Biochemist: The target is an NR LBD domain-containing protein from Strongyloidea: MLYPLNFTSIRHVLEDPSVLDGKRTEMRYDSFREVEPSELQAIAHRNLISAIDWVDHLFDIMDIQNLDDKIATVKHCFAPLMVFCFSVITAKNTNKHDIVTLCNYGYVRRDCDVRWNEPYHFGNRLAERALDELISPFRRMNIKEEEAALMKAIIIANPCKLSGLPT

The starting minibinder has 82 residues: KKKSFKEILKEMFKVILKHFPDFDGEGIEDLIETAVNILSDEDESEEEKEEKREQYLKLFKTIVDIAEELDDDFFGIDFKDD

Folding the sequences together gives this model.
């Protein structure tokens, strides 16, 4: 059983970004080793810090100061932003068709859900889907930094949970 | 002549405001159209732009679908402070 990492609340971080001093370690995608399931919490936590900083910066650019709106945006966009970032960076930084690179020098394998024998971690063939349905297309289109920036903006702007799409 | 990331975000935000408070699938399609127009070279045909719009929309739906299958408890991230 995994224990939750201690995390300063999203509100607290937005009110005083210095509470995360020393926690904004470099996000490294040069994948040297296979990730263990117990590391996924820390990886997600580092991505959450990045998402908080990104939303805070975006709202400053747009001159929006409402704290509750920032919190809601972070909560809504965190997971899709993380999935997007893994996929884009994997597509740009490796030619391997069987790994997804994460931000801690590590990677997960296409078949990690089978190998880990745990239903919660990249279960339901999510690594395989990311490789086939996101990373492969990103490679074929040779996704550029400008395109990636725009996709991030769309992800963050989507407060409706894509309710207008077929669901 | 490239726009800065800040300028790009401001243009995208104008689209968000246009659709507020009823942001939905039309809003997403409008954002995607805006993104394609920002990125387009003068040489791109309307057919090439349409292919990009369809491609981005499909990728967007896939990102959201995959993200919805991730379990928040799986990450152990506490959102109690709302």
């Amino acid at each position: 059983m995994l224990y939750p990492l201690n995390f300063t609340s999203i509100r607290h971080v937005l009110e005083d970004p210095s509470v995360l001093d020393g926690k904004r370690t470099e996000m490294r995608y040069d994948s040297f080793r296979e990730v263990e399931p117990s590391e996924l919490q820390a990886i997600a936590h580092r991505n959450l810090i990045s998402a908080i900083d990104w939303v805070d910066h975006l709202f400053d650019i747009m001159d929006i100061q409402n704290l509750d709106d920032k919190i809601a945006t972070v909560k809504h966009c965190f997971a899709p932003l993380m999935v997007f970032c893994f996929s884009v960076i994997t597509a740009k930084n490796t030619n391997k068709h069987d790994i997804v690179t994460l931000c801690n020098y590590g990677y997960v394998r296409r078949d990690c859900d089978v190998r880990w024998n745990e239903p919660y971690h990249f279960g339901n063939r999510l690594a395989e889907r990311a490789l086939d349905e996101l990373i492969s297309p990103f490679r074929r289109m040779n996704i550029k930094e400008e395109e990636a920036a725009l996709m991030k903006a769309i992800i963050i702007a989507n407060p409706c949970k894509l309710s207008g799409l077929p669901t | 002549k490239k726009k800065s990331f800040k300028e790009i975000l401001k243009e995208m935000f104008k689209v968000i405001l246009k659709h507020f408070p009823d942001f939905d699938g039309e809003g997403i399609e409008d954002l995607i159209e805006t993104a394609v127009n920002i990125l387009s070279d003068e040489d791109e045909s309307e057919e090439e732009k349409e292919e990009k719009r369809e491609q981005y929309l499909k990728l967007f739906k896939t990102i959201v679908d995959i993200a919805e299958e991730l379990d928040d408890d799986f990450f152990g991230i506490d959102f109690k402070d709302d």

Where does it sit?

Structural biologist: On a largely helical, hydrophobic surface that includes target Pro80, Leu134, Leu150 and Ile154, along with the charged Arg129 and Glu147. All structures and outcomes here are predictions, with no binding measurements behind them.

Biochemist: Is the first step, F13Y with D81R, likely to make the binder stickier?

Structural biologist: Binder Phe13 rests on target Met62 and Ile64, while Asp81 grazes target Ser9 and Arg11. Predicted binding is unchanged, so the parent sequence, our best so far, stays. Tyrosine keeps both partners, probably because it keeps the ring, and the arginine makes only faint contact.

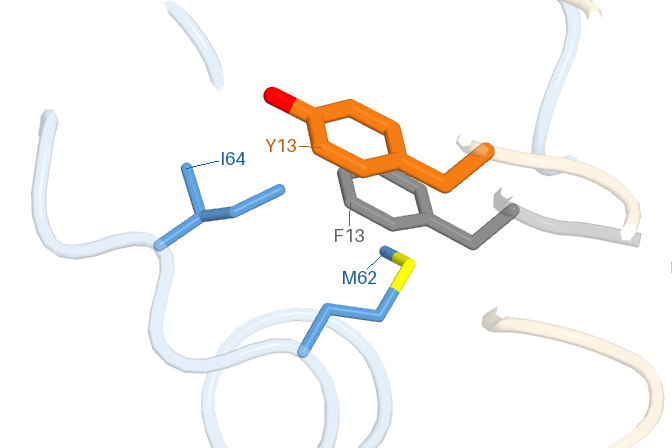
F13Y beside target Met62 and Ile64, with the old side chain gray, the new one orange and target residues blue. Throughout, dashed lines are the polar contacts of just the one model drawn; the text counts only contacts that most of the models share.

Biochemist: Suppose E69D and G76Y are introduced. What happens?

Structural biologist: Glu69 touches target Leu126 and forms a salt bridge with target Arg129; Gly76 skims target Gln41. Binding probably changes little, and neither edit is kept. Tyrosine leans on target Gln41, and aspartate retains the bridge, suggesting a shorter acid suffices.

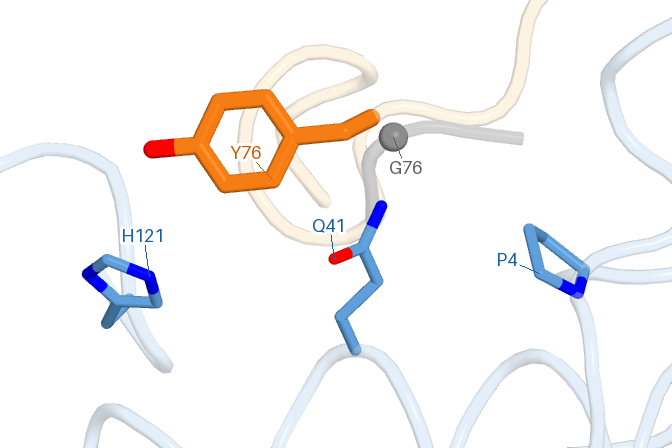
G76Y near target Pro4, Gln41 and His121.

Biochemist: What is your estimate for F23L, L39Y and F60W?

Structural biologist: Phe23 meets target Pro159, Leu39 target Leu150, and Phe60 a patch including target Ile154 and Ile155. The edits weaken binding, by this estimate, and are dropped. Contacts with target Pro159, Leu150 and Ile155 disappear, so any of the replacements may fit poorly.

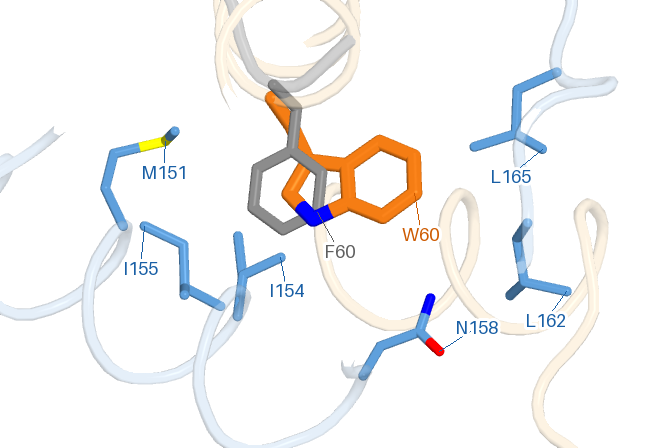
F60W among target Ile154, Ile155, Asn158 and Leu162.

Biochemist: Are L59R, K61Y and G76Q favourable?

Structural biologist: Leu59 lies against target Pro137, Phe138 and Met141, Lys61 against target Leu165, and Gly76 is peripheral. The prediction is neutral, so the parent sequence stands. Arginine trades target Met141 for a hydrogen bond to the backbone of target Glu133, perhaps an even exchange. The other two make no lasting contact.

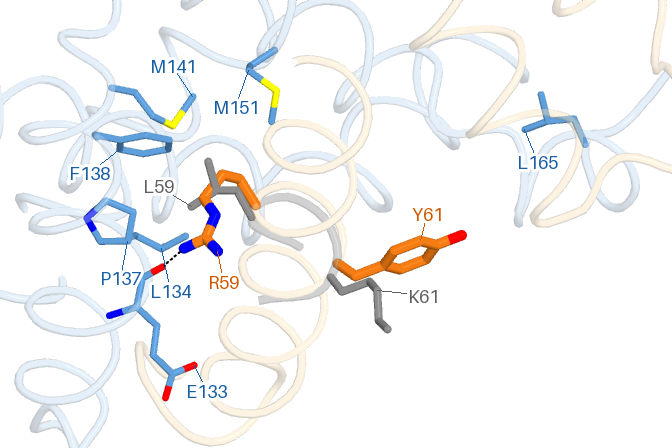
L59R and K61Y with target Glu133, Pro137, Met141 and Leu165.

Biochemist: Would L9P, M12V and I63Y make it stickier?

Structural biologist: Leu9 and Met12 share target Ala153, and Ile63 sits among target Pro80, Phe84, Leu134 and Ile155. It is likely less sticky, so these are discarded. Tyrosine adds hydrogen bonds to the target backbone, but both other positions lose target Ala153. Proline may disturb its helix, or tyrosine may crowd the pocket.

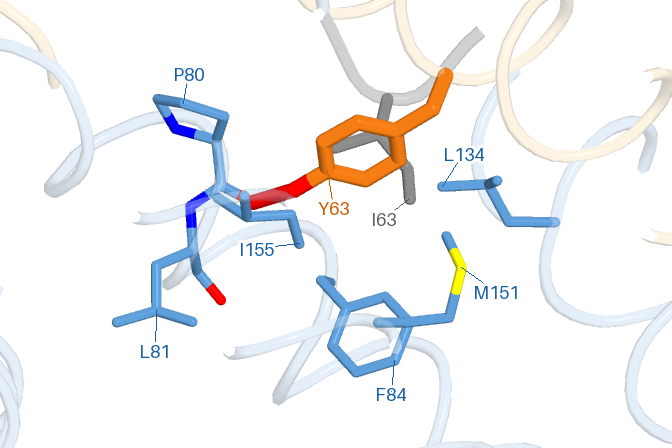
I63Y among target Pro80, Leu81, Phe84 and Leu134.

Biochemist: What would happen with K10Y and I38L?

Structural biologist: Lys10 only brushes target Ile61, as Ile38 does target Leu150. Expect little change, and the same parent sequence. Neither replacement holds a contact, so there is probably little at stake.

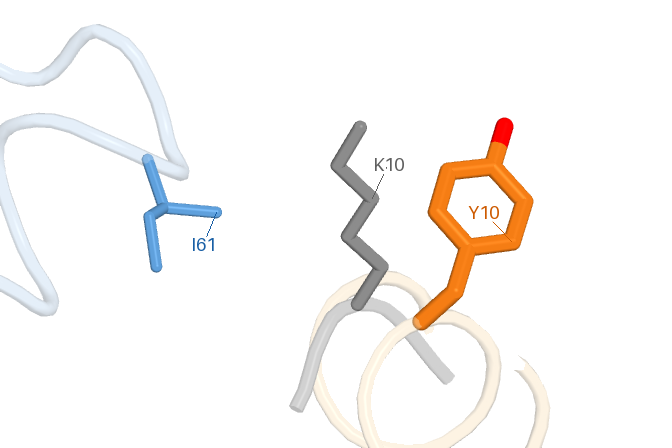
K10Y near target Ile61.

Biochemist: Do L31V and F74H strengthen, weaken or preserve binding?

Structural biologist: Leu31 touches target Ile154, and Phe74 lies along target Tyr120, His121 and Phe122. They preserve it, by this estimate, and are not adopted. The smaller side chains keep all those partners except Phe122, which may explain the tolerance.

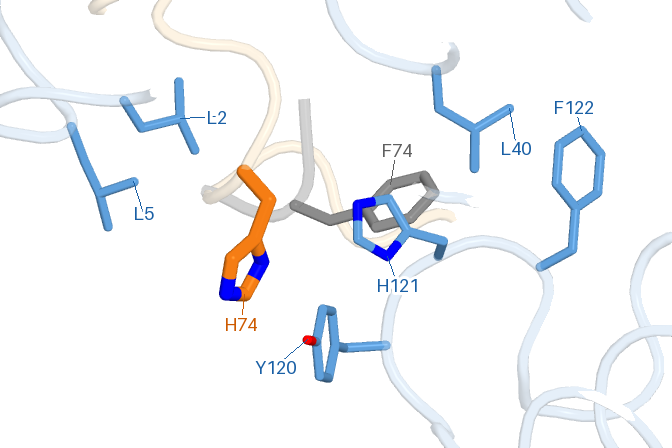
F74H beside target Tyr120, His121 and Phe122.

Biochemist: Is D81S with D82G a favourable change?

Structural biologist: Both binder aspartates graze target Arg11. The change is predicted to be neutral and is left out. Neither new residue settles on the target, suggesting these terminal charges contribute little.

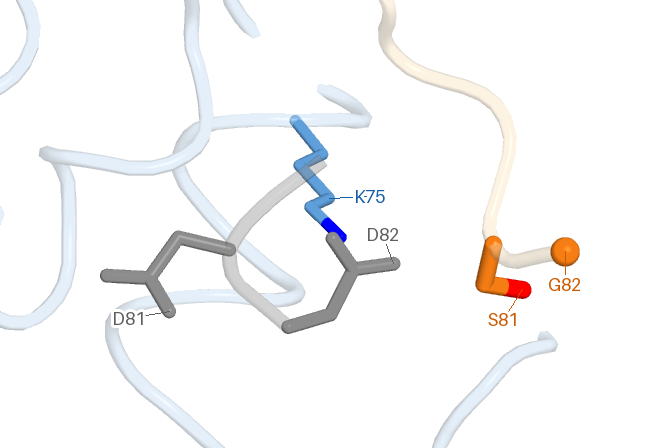
D81S and D82G near target Lys75, with the old binder overlaid on the new pose.

Biochemist: Are A67L, F75L and G76V likely to add stickiness?

Structural biologist: Ala67 contacts target Ala79 and Pro80, Phe75 contacts target Ala44 and Met82, and Gly76 hardly engages. Binding is likely unchanged, so the parent sequence remains. Leu67 keeps its partners, while Leu75 shifts toward target Phe78 and forms a backbone hydrogen bond with target Pro119. This binder loop seems adaptable.

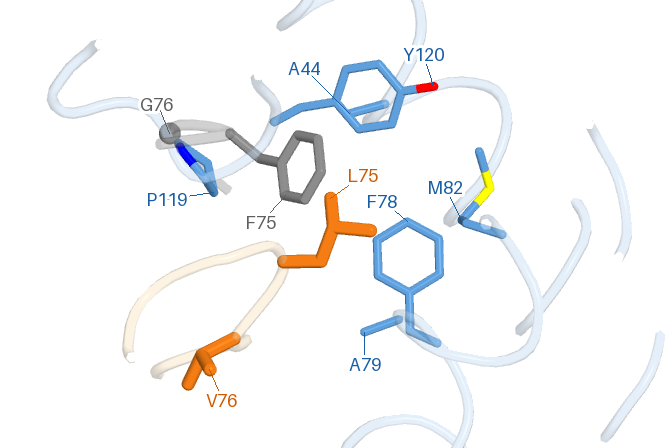
F75L and G76V near target Phe78, Met82 and Pro119, with the old binder overlaid on the new pose.

Biochemist: Suppose I32S and Q55M go in.

Structural biologist: Ile32 scarcely reaches target Ile154, and Gln55 rests on target Met141. Binding would probably weaken greatly, so both are rejected. Methionine keeps its partner, serine has none, and binder Phe60 loses target Leu162, as it also does in neutral steps. The contacts don't explain such a drop; perhaps serine undermines the binder's own core.

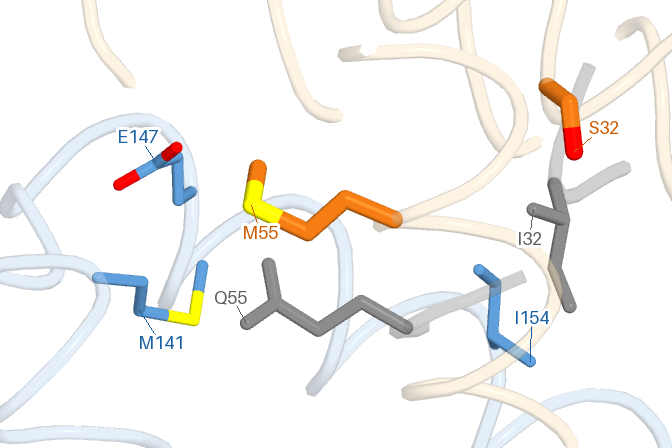
Q55M and I32S with target Met141, Glu147 and Ile154.

Biochemist: Your best estimate for K6L and F79I?

Structural biologist: Lys6 lies on target Ile61, and Phe79 on target Ile10, Leu48 and Lys75. Predicted binding is preserved, and the parent sequence stays. Leucine still meets target Ile61, and isoleucine meets target Lys75 and Phe78, possibly replacing the lost packing.

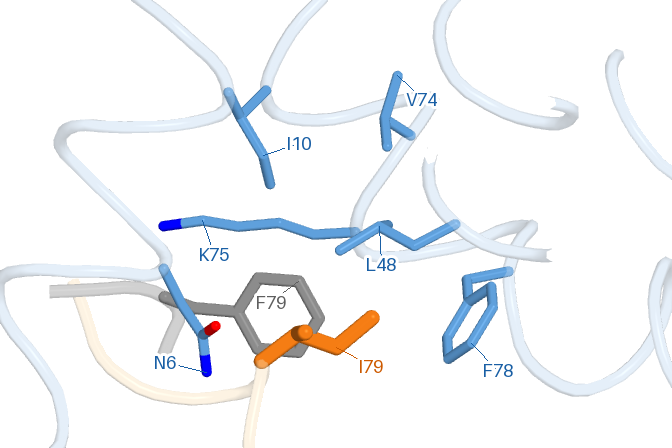
F79I among target Ile10, Leu48, Lys75 and Phe78.

Biochemist: Would F20W with D65Q be favourable?

Structural biologist: Phe20 has no stable target partner, while Asp65 forms a salt bridge with target Arg129. The prediction is favourable, and this becomes the parent sequence. Tryptophan reaches target Phe59, Ile64 and Asp69, and glutamine exchanges the bridge for target Leu162. The larger ring plausibly buries more surface, though either edit could be responsible.

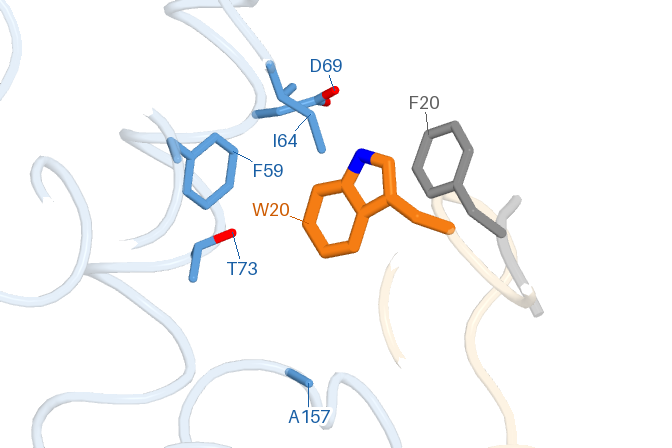
F20W near target Phe59, Ile64 and Asp69, with the old binder overlaid on the new pose.

Biochemist: Do Y56L and L57I make that design stickier?

Structural biologist: Tyr56 touches target Met141 and hydrogen-bonds to target Glu147; Leu57 meets target Pro166. No, likely less sticky, so neither is retained. All those contacts vanish. Leucine lacks tyrosine's reach and hydroxyl, which may account for part of the loss.

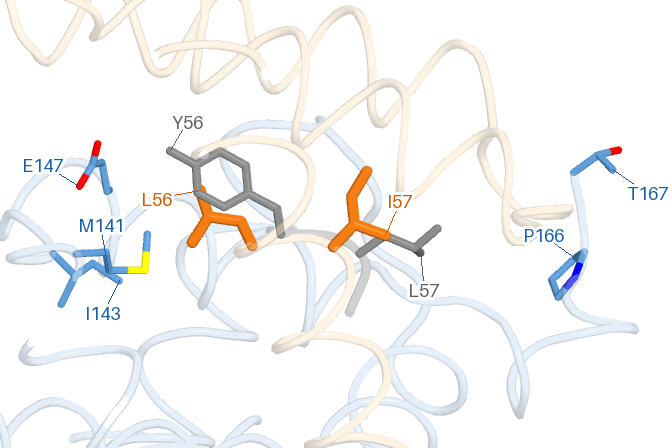
Y56L and L57I with target Met141, Glu147 and Pro166.

Biochemist: What if K52M, E69M and D73Q are introduced?

Structural biologist: Lys52 has no regular target contact, Glu69 pairs with target Arg129, and Asp73 brushes target Tyr120. Binding would probably weaken, so these are set aside. Met69 lies against target Asn124, Leu126 and Arg129 but cannot form the salt bridge, a plausible cost. The other two stay unengaged.

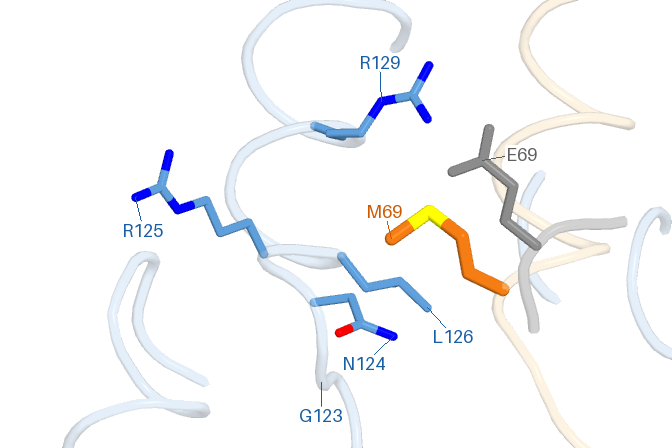
E69M beside target Asn124, Leu126 and Arg129.

Biochemist: How would you estimate F60Y with E69D?

Structural biologist: Phe60 now contacts target Ile154, Ile155, Asn158 and Leu165, and Glu69 has its bridge. Modelled binding weakens, and the parent sequence holds. Tyrosine hydrogen-bonds to target Asn158 but loses target Leu165, while binder Trp20 leaves target Phe59 and Ile64. Aspartate keeps the bridge and is tolerated in an earlier step, so I suspect the hydroxyl.

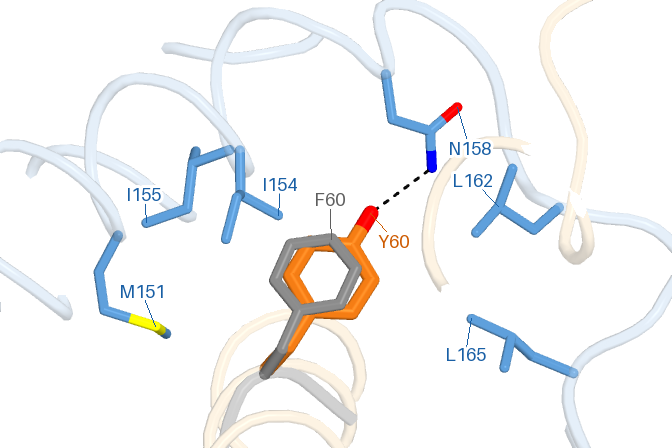
F60Y among target Ile154, Ile155, Asn158 and Leu165.

Biochemist: Could you say whether L31A with F74N is favourable?

Structural biologist: Leu31 touches target Ile154, and Phe74 now sits on target Phe78, Ala79 and Met82. It is computed to be favourable, and both join the parent sequence. Alanine keeps its partner, asparagine keeps only target Phe78, and binder Phe13 and Ile16 gain target Ala153. Less bulk may let the binder settle differently.

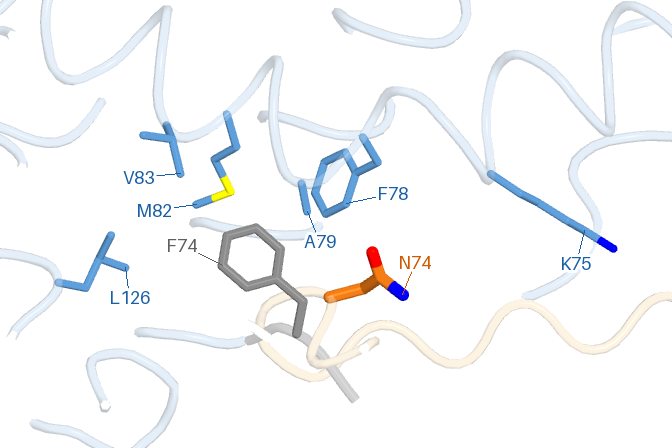
F74N near target Phe78, Ala79 and Met82.

Biochemist: Are F13P, E29I and I63V likely to make it stickier?

Structural biologist: Phe13 touches target Leu58, Met62 and Ala153, Glu29 touches target Pro166, and Ile63 occupies the pocket by target Phe84. Yes, likely stickier, and all are carried forward. Proline meets target Ile61, isoleucine stays on target Pro166, and valine keeps the pocket apart from target Ile155. Isoleucine may suit its nonpolar partner better, but the contacts offer no clear explanation.

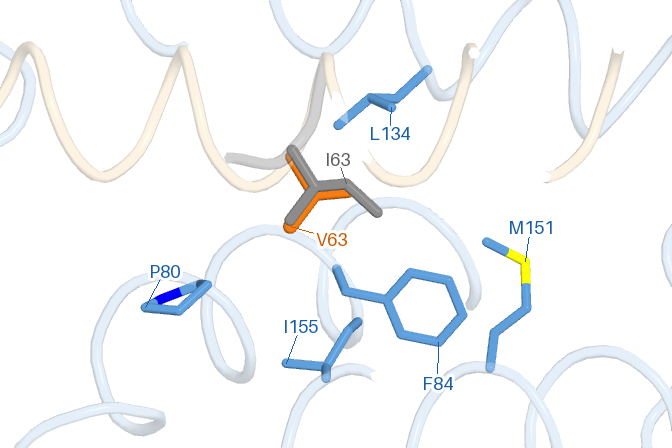
I63V among target Pro80, Phe84, Leu134 and Ile155.

Biochemist: Which design comes out best overall?

Structural biologist: The one carrying F13P, F20W, E29I, L31A, I63V, D65Q and F74N. It has a confidently modelled interface and is predicted to bind far better than the start: KKKSFKEILKEMPKVILKHWPDFDGEGIIDAIETAVNILSDEDESEEEKEEKREQYLKLFKTVVQIAEELDDDNFGIDFKDD

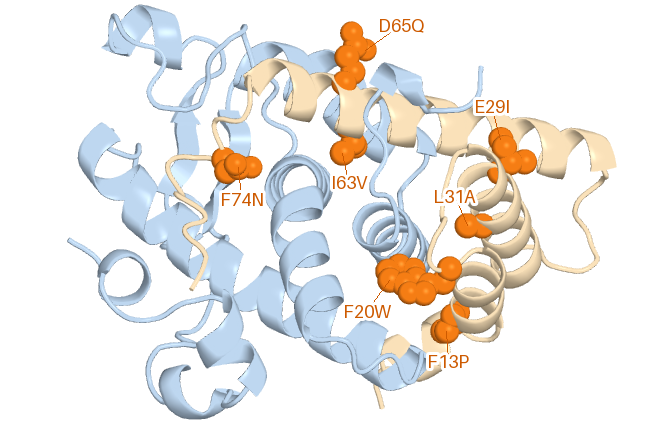
The final complex, with the target pale blue, the binder pale orange and side chains that differ from the start as orange spheres.

Biochemist: So what does this target want from a binder?

Structural biologist: The predictions favour broad hydrophobic coverage. The binder's fourth helix supplies Leu59, Phe60, Val63 and Ile66, flanked by Tyr56 bonding to target Glu147 and an acid at 69 pairing with target Arg129. Binder Phe5, Leu9, Met12 and Leu39 extend the surface, as do Phe75, Ile77 and Phe79 in the tail.

They also favour tryptophan at binder position 20 and smaller residues at 31, 63 and 74, although each arrives with other edits. With the same caution, avoid enlarging Phe60, putting proline at 9 or tyrosine at 63, and removing the tyrosine at 56 or the charge at 69. Above all, avoid serine at 32 combined with methionine at 55.